Editing a helical minibinder against a Kutzneria LuxR-family regulator

The most distinctive residue of this site is an aspartate, a negative charge set among the leucines and isoleucines of one target helix. The target is a LuxR-family transcriptional regulator from Kutzneria, and the binder is a 63-residue pair of helices joined by a loop. Nobody has measured binding here, so every structure and outcome below is a computed prediction.

Target sequence: MSTALATVSTIGPRTEQIFPVRLAVDDALTRDAVAQAITGHPRLRLTDAAASGEVLLAITTEVTDELLARITGDTAPPVLLVADRLGGRHLLRSLHAGVVSFLPRRSTDLTTITKALVTTAEGRSVLPPSVARLLVDHLRRIDHVLITTTGYGVAGLDAREVEVLRLVAQGAENADIARELKYSEHTIKRILKDLLSRHNLQNRAHAVAYALRIGAI

Starting binder: MSEEDKILIFDLNGRTIAEMASQIIELAEGSDLSEEEKKEIINKARKLIRKIRKKLEETLKKQ

Co-folded model of the target and the binder:
């Protein structure tokens, strides 16, 4: 038994926790560079499997629905998102996916990324002023909508749309939905077209899945 | 569709917005933003939470 030296040397805050990092990085050169920086960092280690205390590093040029779906997993670790373009449309979806820290990709070096990973894993957040302004703008917009509507908020599904989607989920055809809800079939088609377009949804099955995910049906 | 179902649908949607607003408060409190930037975000998010809770209470009273 020769573990006495290791025991003494590991006492204290500096050695108490090494955070597992999972990667969601599309570009192979970027992925290799950040992986090397993480491997060399005293507080971080790479993992390809879910682990307690983990943080997820996502690096992309533009935030897309596909990326957000990929990082929205069962474990929901805190996420550091490094991106050049984050549209207001994706800001709240990013938060739902577990993103709690943001960095611009263009101007951020590897040392800044590894420091932000530790901050994020420790339960704190890195927020550039541009993201803070986006948060304020979104909160103000939601507040305005709540004053003037029934308050379905960011999801954007009103009671009529939810009723239609509930019936779609039950397998009803547009004619059946129109009869049940006392609308014309043309009105049902317009409702479905408008909500698909507004939420960037591909088809009625996708809309049902979306409504189920957010708990509307 | 019953009024109770409509109330439940609204509650689920309002709860989602309130949860996001609460996450934004925690995010701002744990962030590296200035105290003035934090205060603006937190105050606006708390306002939203209060409005959602008020609408929920009013909706439940109508049953």
């Amino acid at each position: 038994m020769s573990t006495a030296l290791a025991t003494v040397s590991t006492i204290g805050p500096r050695t108490e926790q090494i955070f597992p990092v999972r990667l969601a990085v599309d570009d192979a050169l970027t992925r290799d560079a950040v992986a090397q920086a993480i491997t060399g960092h005293p507080r971080l280690r790479l993992t390809d499997a879910a682990a307690s205390g983990e943080v997820l590093l996502a690096i992309t040029t533009e935030v897309t629905d596909e990326l957000l779906a990929r990082i929205t997993g069962d474990t929901a670790p805190p996420v550091l998102l490094v991106a050049d373009r984050l549209g207001g449309r994706h800001l709240l979806r990013s938060l739902h996916a577990g993103v709690v820290s943001f960095l611009p990709r263009r101007s951020t070096d590897l040392t800044t990324i590894t420091k932000a990973l530790v901050t994020t894993a420790e339960g704190r957040s890195v927020l550039p002023p541009s993201v803070a302004r986006l948060l304020v703008d979104h909160l103000r917009r939601i507040d305005h909508v709540l004053i003037t509507t029934t308050g379905y908020g960011v999801a954007g599904l009103d009671a009529r749309e939810v009723e239609v989607l509930r019936l779609v989920a039950q397998g009803a055809e547009n004619a059946d939905i129109a009869r049940e809800l006392k609308y014309s079939e043309h009105t049902i088609k317009r409702i479905l077209k408008d909500l698909l377009s507004r939420h960037n949804l591909q088809n009625r099955a996708h809309a049902v899945a979306y409504a189920l995910r957010i708990g509307a049906i | 569709m019953s009024e109770e179902d409509k109330i439940l649908i609204f509650d689920l949607n309002g709860r989602t917005i309130a949860e996001m607003a609460s996450q934004i408060i925690e995010l701002a409190e744990g962030s590296d933003l200035s105290e003035e930037e934090k205060k603006e975000i937190i105050n606006k998010a708390r306002k939203l939470i209060r409005k959602i809770r008020k609408k929920l209470e009013e909706t439940l009273k109508k049953q």

At the start, the binder's first helix lays M20 on target L92, I24 on L135, and L27 on V100, S125 and L127. In the binder's loop, G30 and D32 make backbone hydrogen bonds with target S125, while L33 rests on L127 and A132. The second helix runs along target A132, V136 and L139, and its K51 forms a salt bridge with that aspartate, D143.

The first mutant, K6->R/K44->Q, strengthens the modelled interaction and becomes the running best. In the second helix, K44 leans on target V136, whereas Q44 lies against L139 and R140. Position 6 has no steady partner either way. The binder shifts, adding a salt bridge from D5 to target R141, a hydrogen bond from Q23 to the L95 backbone, and contact between M20 and I142. Removing a positive charge near R140 may help, but the two edits are not tested apart.

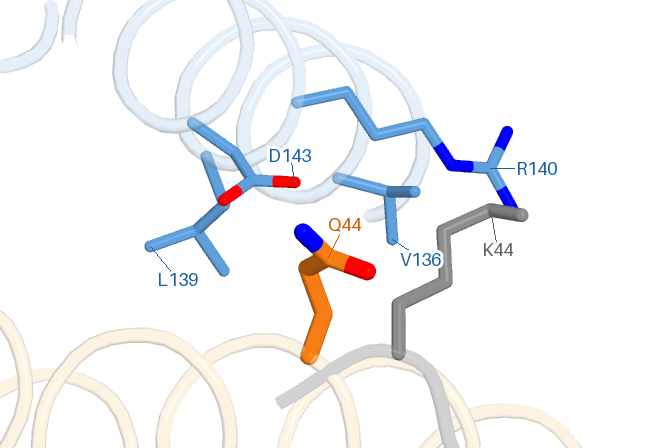
K44->Q, with the old side chain in gray, the new one in orange, and target V136, L139, R140 and D143 in blue. Each close-up shows one of several predicted models, with close polar atoms joined by dashes; some don't hold up in repeat predictions, and the text doesn't count them.

I7->L leaves the modelled interaction about the same and is not kept. Neither side chain at this first-helix position holds a contact with the target, which probably explains the indifference.

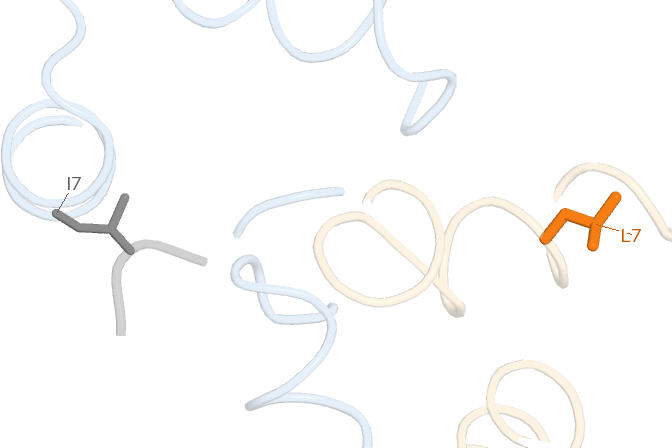
I7->L, with the old binder overlaid on the new pose and no target residue near enough to draw.

With N13->M, the modelled interaction gets much weaker. Neither residue steadily touches the target from this spot in the first helix, yet the binder moves. It loses the D5 salt bridge, the Q23 hydrogen bond and the contact of I52 with target V154. The local contacts do not explain that movement.

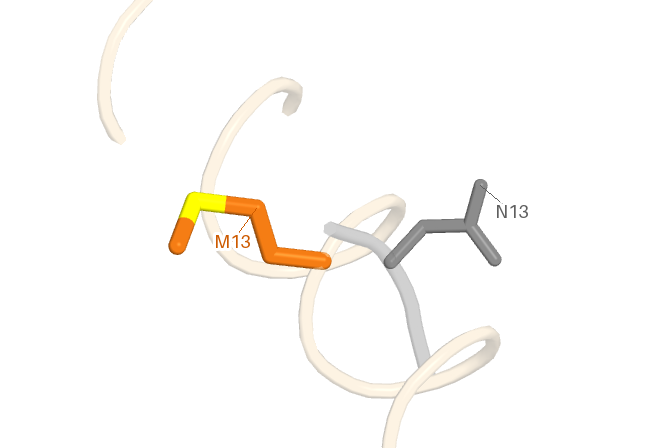
N13->M, with the two binders overlaid and no target residue within drawing range.

I9->L/Q23->M weakens the modelled interaction. Binder position 9 stays against target V145, and T16 picks up target I214. M23 still touches target L95, but methionine cannot replace the glutamine's hydrogen bond to that backbone. This is a plausible cost, although the paired edits leave it unproven.

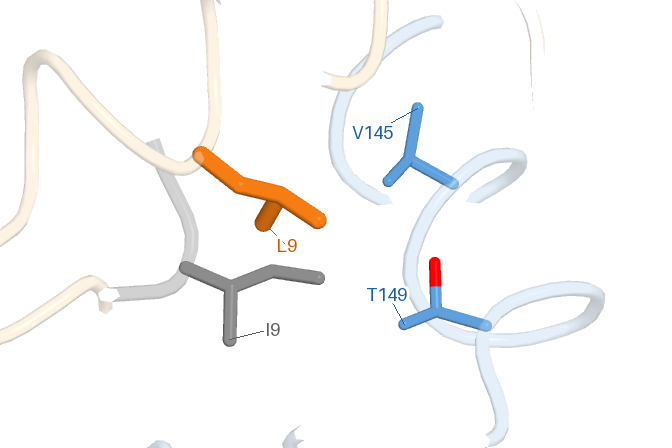
I9->L beside target V145 and T149.

K51->R makes the modelled interaction stronger and is carried forward. The lysine engages only target D143, while the arginine keeps that salt bridge and also lies across L146 and I147. The pose shifts, and binder I52 leaves target V154. Arginine's longer reach and broad, flat tip seem to suit a charge with hydrophobic neighbours.

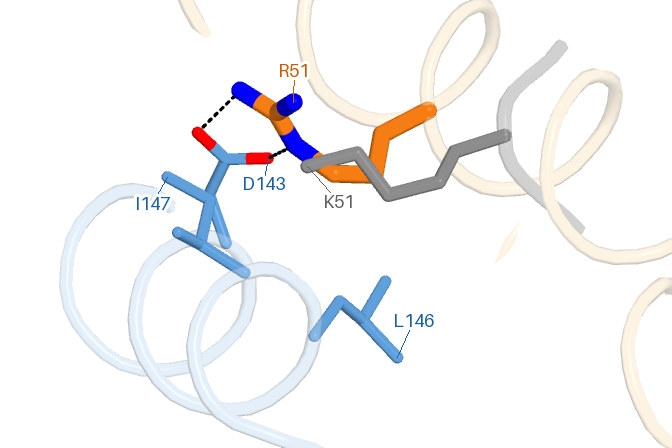
K51->R with target D143, L146 and I147.

The modelled interaction weakens with R6->Q/R51->A. Position 6 has no lasting contact before or after. A51 only grazes target D143, giving up both the salt bridge and the packing on L146 and I147, so the shortening at 51 is the likelier cause.

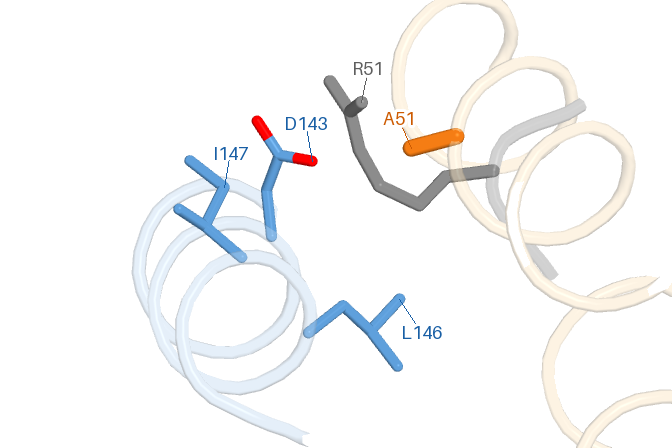
R51->A with target D143, L146 and I147.

N13->H/L27->F/L48->F/K55->I gives a far weaker modelled interaction. In the running best, N13 brushes target I214, L27 sits on V100, S125 and L127, L48 meets I142 and D143, and K55 hydrogen-bonds to the backbone of L146 and T149. The mutant cannot be placed reliably, so there are no new contacts from which to apportion blame.

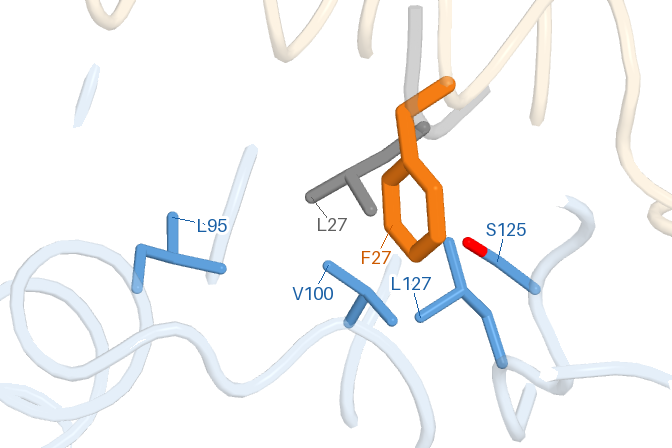
L27->F, overlaid on the earlier pose, with target L95, V100, S125 and L127.

For F10->W/I24->V, the modelled interaction is weaker. Both edits lie in the first helix. Position 10 trades target V154 for G215, and binder L56 gains target A155. Meanwhile I24, which covers target L95, L135 and L139, becomes a valine that scarcely reaches L95 and L139. Underfilling that hydrophobic patch could account for the loss, though the tryptophan may contribute.

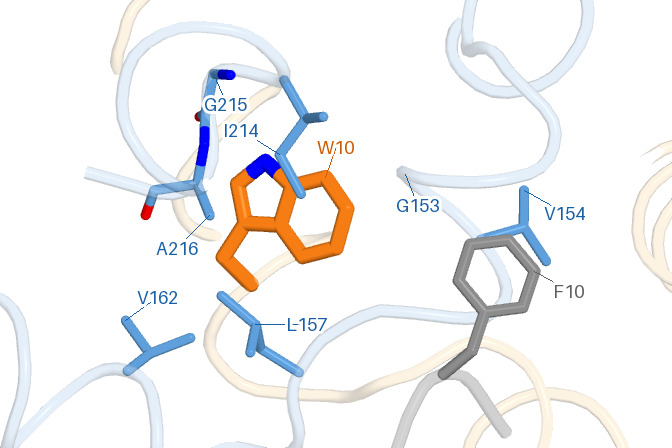
F10->W, with the binders overlaid, near target residues including V154, L157, I214 and G215.

L27->F alone makes the modelled interaction much weaker. Leucine fits against target V100, S125 and L127, whereas the phenylalanine mutant has no dependable pose. Both are hydrophobic, so the problem is probably the size and rigidity of the ring. This edit could by itself explain the earlier four-edit result.

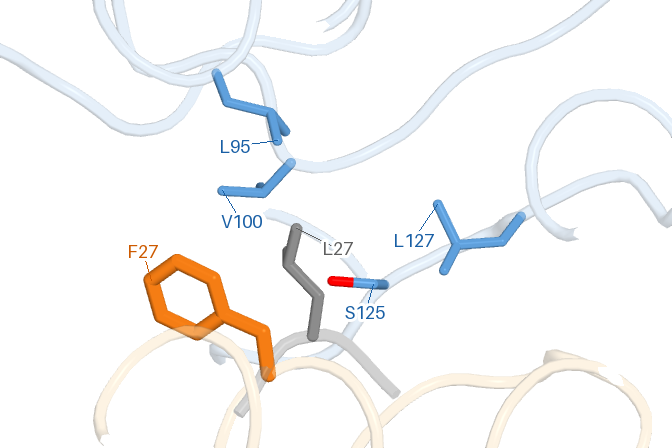
The single edit L27->F on the earlier pose, among target L95, V100, S125 and L127.

G14->L/D32->N strengthens the modelled interaction, and both edits join the running best. G14 has no steady contact, but L14 reaches target L146, and leucine generally favors a helix more than glycine does. In the loop, N32 keeps the hydrogen bonds to the backbone of target S125 and L127, while dropping the negative charge and the contact with V126. Either edit could supply the gain.

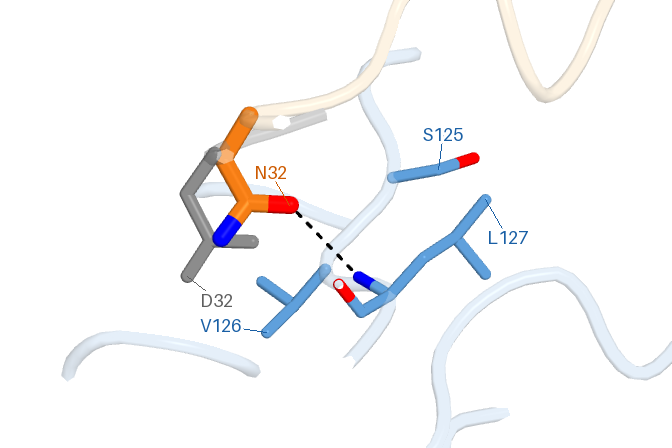
D32->N alongside target S125, V126 and L127.

With D5->E/A21->W, the modelled interaction weakens sharply. E5 does not keep the salt bridge that D5 makes with target R141. A21 only skims target L139, whereas W21 lies on L92 and I142, with the binder in a different pose. The bulky ring may force that rearrangement, so its new contacts need not mean a better fit.

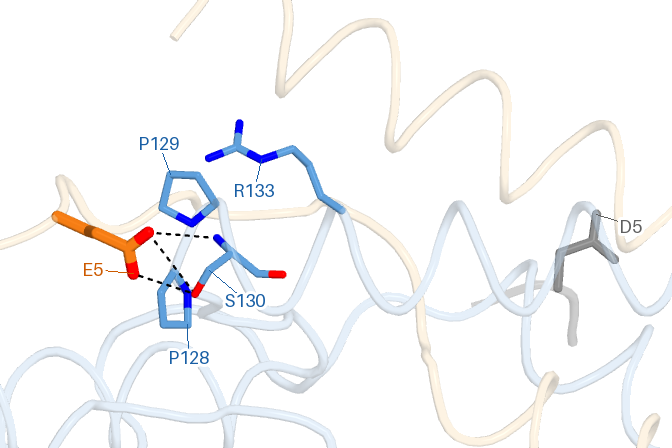
D5->E, with the binders overlaid, near target P128, P129, S130 and R133.

L27->Y/L33->V/E37->Y/R51->K leaves the modelled interaction far weaker. Beforehand, L27 and L33 flank target L127, E37 grazes P129, and R51 spans D143, L146 and I147. Afterwards, no trustworthy placement emerges. Another ring at 27 is a natural suspect given the phenylalanine result, but three other edits accompany it.

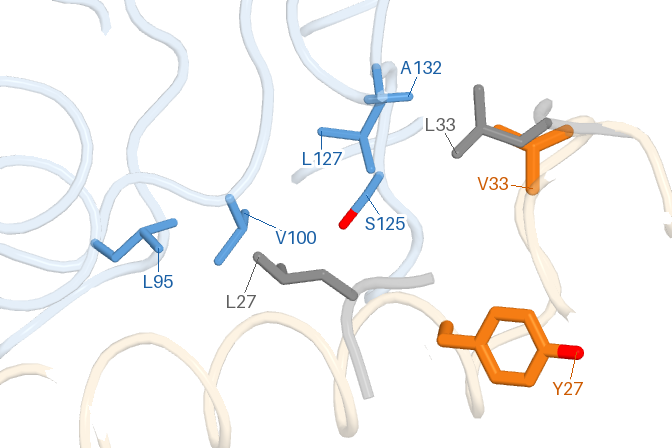
L27->Y/L33->V on the earlier pose, with target L95, V100, S125, L127 and A132.

L33->F/E37->D/R51->L/E58->I also weakens the modelled interaction greatly, and its pose is uncertain. E37 and E58 have little or no target contact to lose. More plausibly, leucine at 51 suffers from being unable to pair with target D143, or phenylalanine crowds the place where L33 meets target L127 and A132.

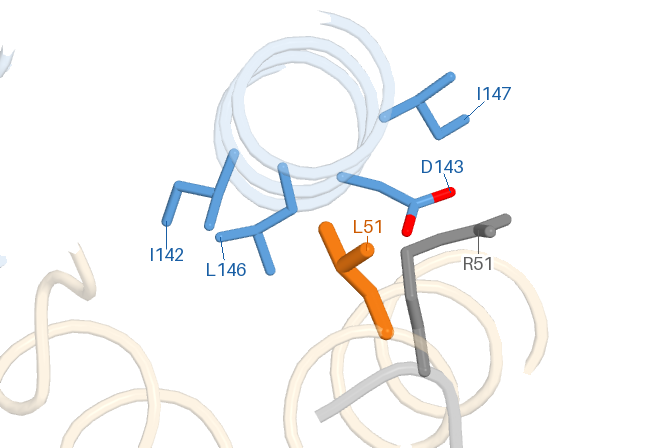
R51->L on the earlier pose, with target I142, D143, L146 and I147.

The modelled interaction is essentially unchanged by I9->L/F10->Y, so the running best stands. Position 9 loses its faint touch on target V145. F10 has no steady partner at this stage, while Y10 meets target G151 and Y152 in a shifted pose, and binder N32 picks up V126. These added contacts bring no clear predicted benefit.

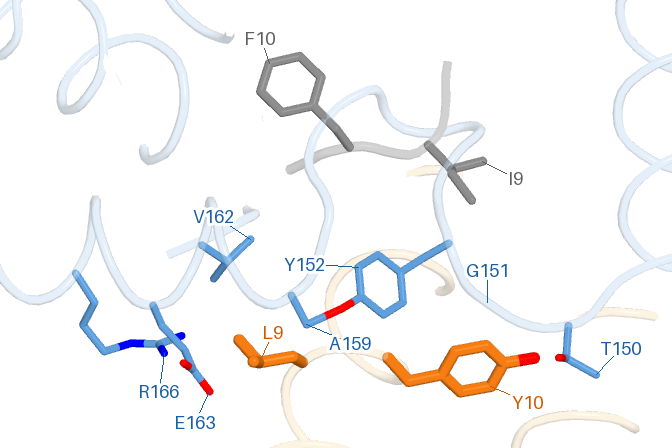
I9->L/F10->Y, with the binders overlaid, near target residues including T150, G151 and Y152.

I9->L/R51->K makes the modelled interaction weaker. L9 again has no steady contact. K51 retains the salt bridge to target D143 but lets go of L146 and I147, and binder L14 also loses L146. This mirrors the earlier gain from arginine and suggests that charge is only part of its job.

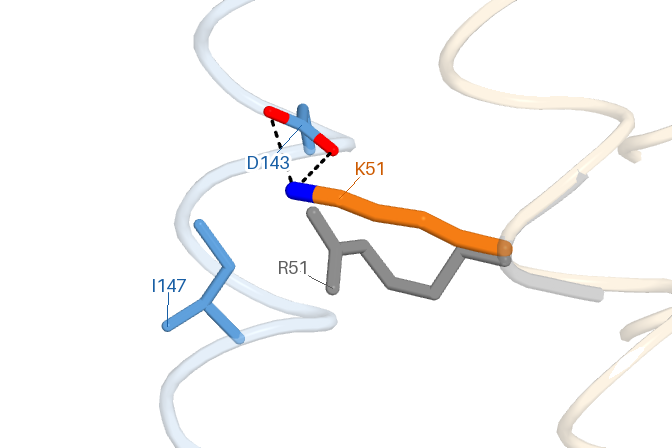
R51->K, with the binders overlaid, beside target D143 and I147.

With I9->L/N13->Y/I52->A/Q63->L, the modelled interaction gets stronger, and all four edits are kept. As the pose shifts, position 9 moves from grazing target V145 to resting on Y210, and Y13 reaches N200 and L201, where N13 has no steady partner. A52 retains only a trace of isoleucine's contact with target L146, and position 63 stays free. Binder E3, I17 and M20 gain target Y152, L146 and I142, respectively. The first helix seems better seated, but no single edit can take the credit.

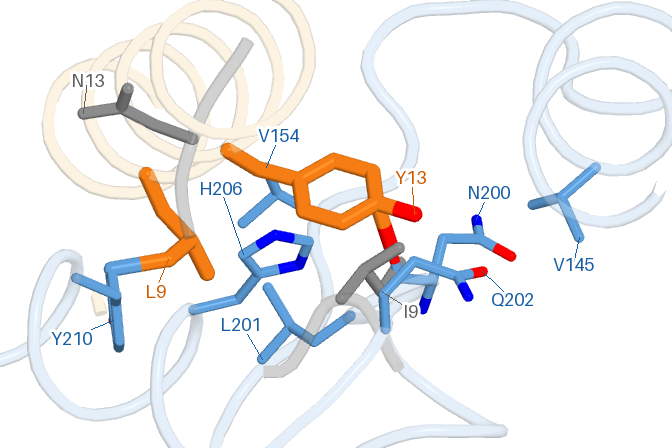
I9->L/N13->Y, with the binders overlaid, near target residues including V145, N200, L201 and Y210.

That mutant is the best overall, with a far stronger modelled interaction than the start. It carries K6->R/I9->L/N13->Y/G14->L/D32->N/K44->Q/K51->R/I52->A/Q63->L.

Final binder: MSEEDRILLFDLYLRTIAEMASQIIELAEGSNLSEEEKKEIINQARKLIRRARKKLEETLKKL

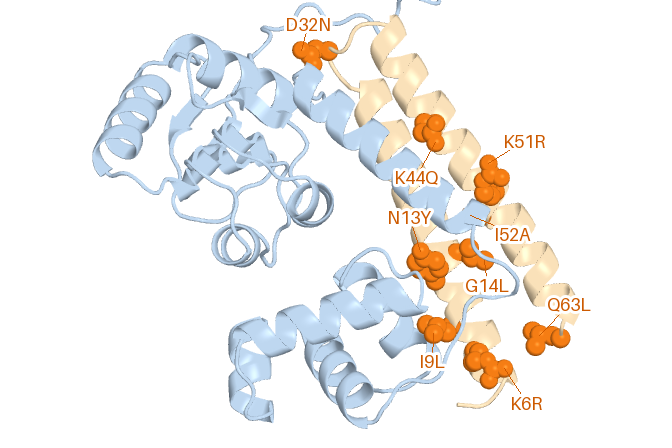
The whole final complex, with the target pale blue, the binder pale orange, and side chains that differ from the start as orange spheres.

For this target, the predictions favor an aliphatic binder face with a few polar anchors. That means leucine at 27 against target V100 and L127, isoleucine at 24 on L135 and L139, and L33 beside a loop that hydrogen-bonds to the backbone of target S125 and L127. Arginine is the best-supported choice at 51, where it pairs with target D143 while covering L146 and I147. Binder L14, I17, L48 and K55 also gather around target L146. Glutamine at 44 near target R140, asparagine at 32, leucine at 14, leucine at 9 on target Y210, and tyrosine at 13 on N200 and L201 are favored only as parts of combinations.

The predictions argue most directly against phenylalanine at 27 and methionine at 13. With less certainty, because the edits come in groups, they also discourage tyrosine at 27, a smaller side chain at 24, bulky rings at 21 or 33, and an uncharged residue at 51.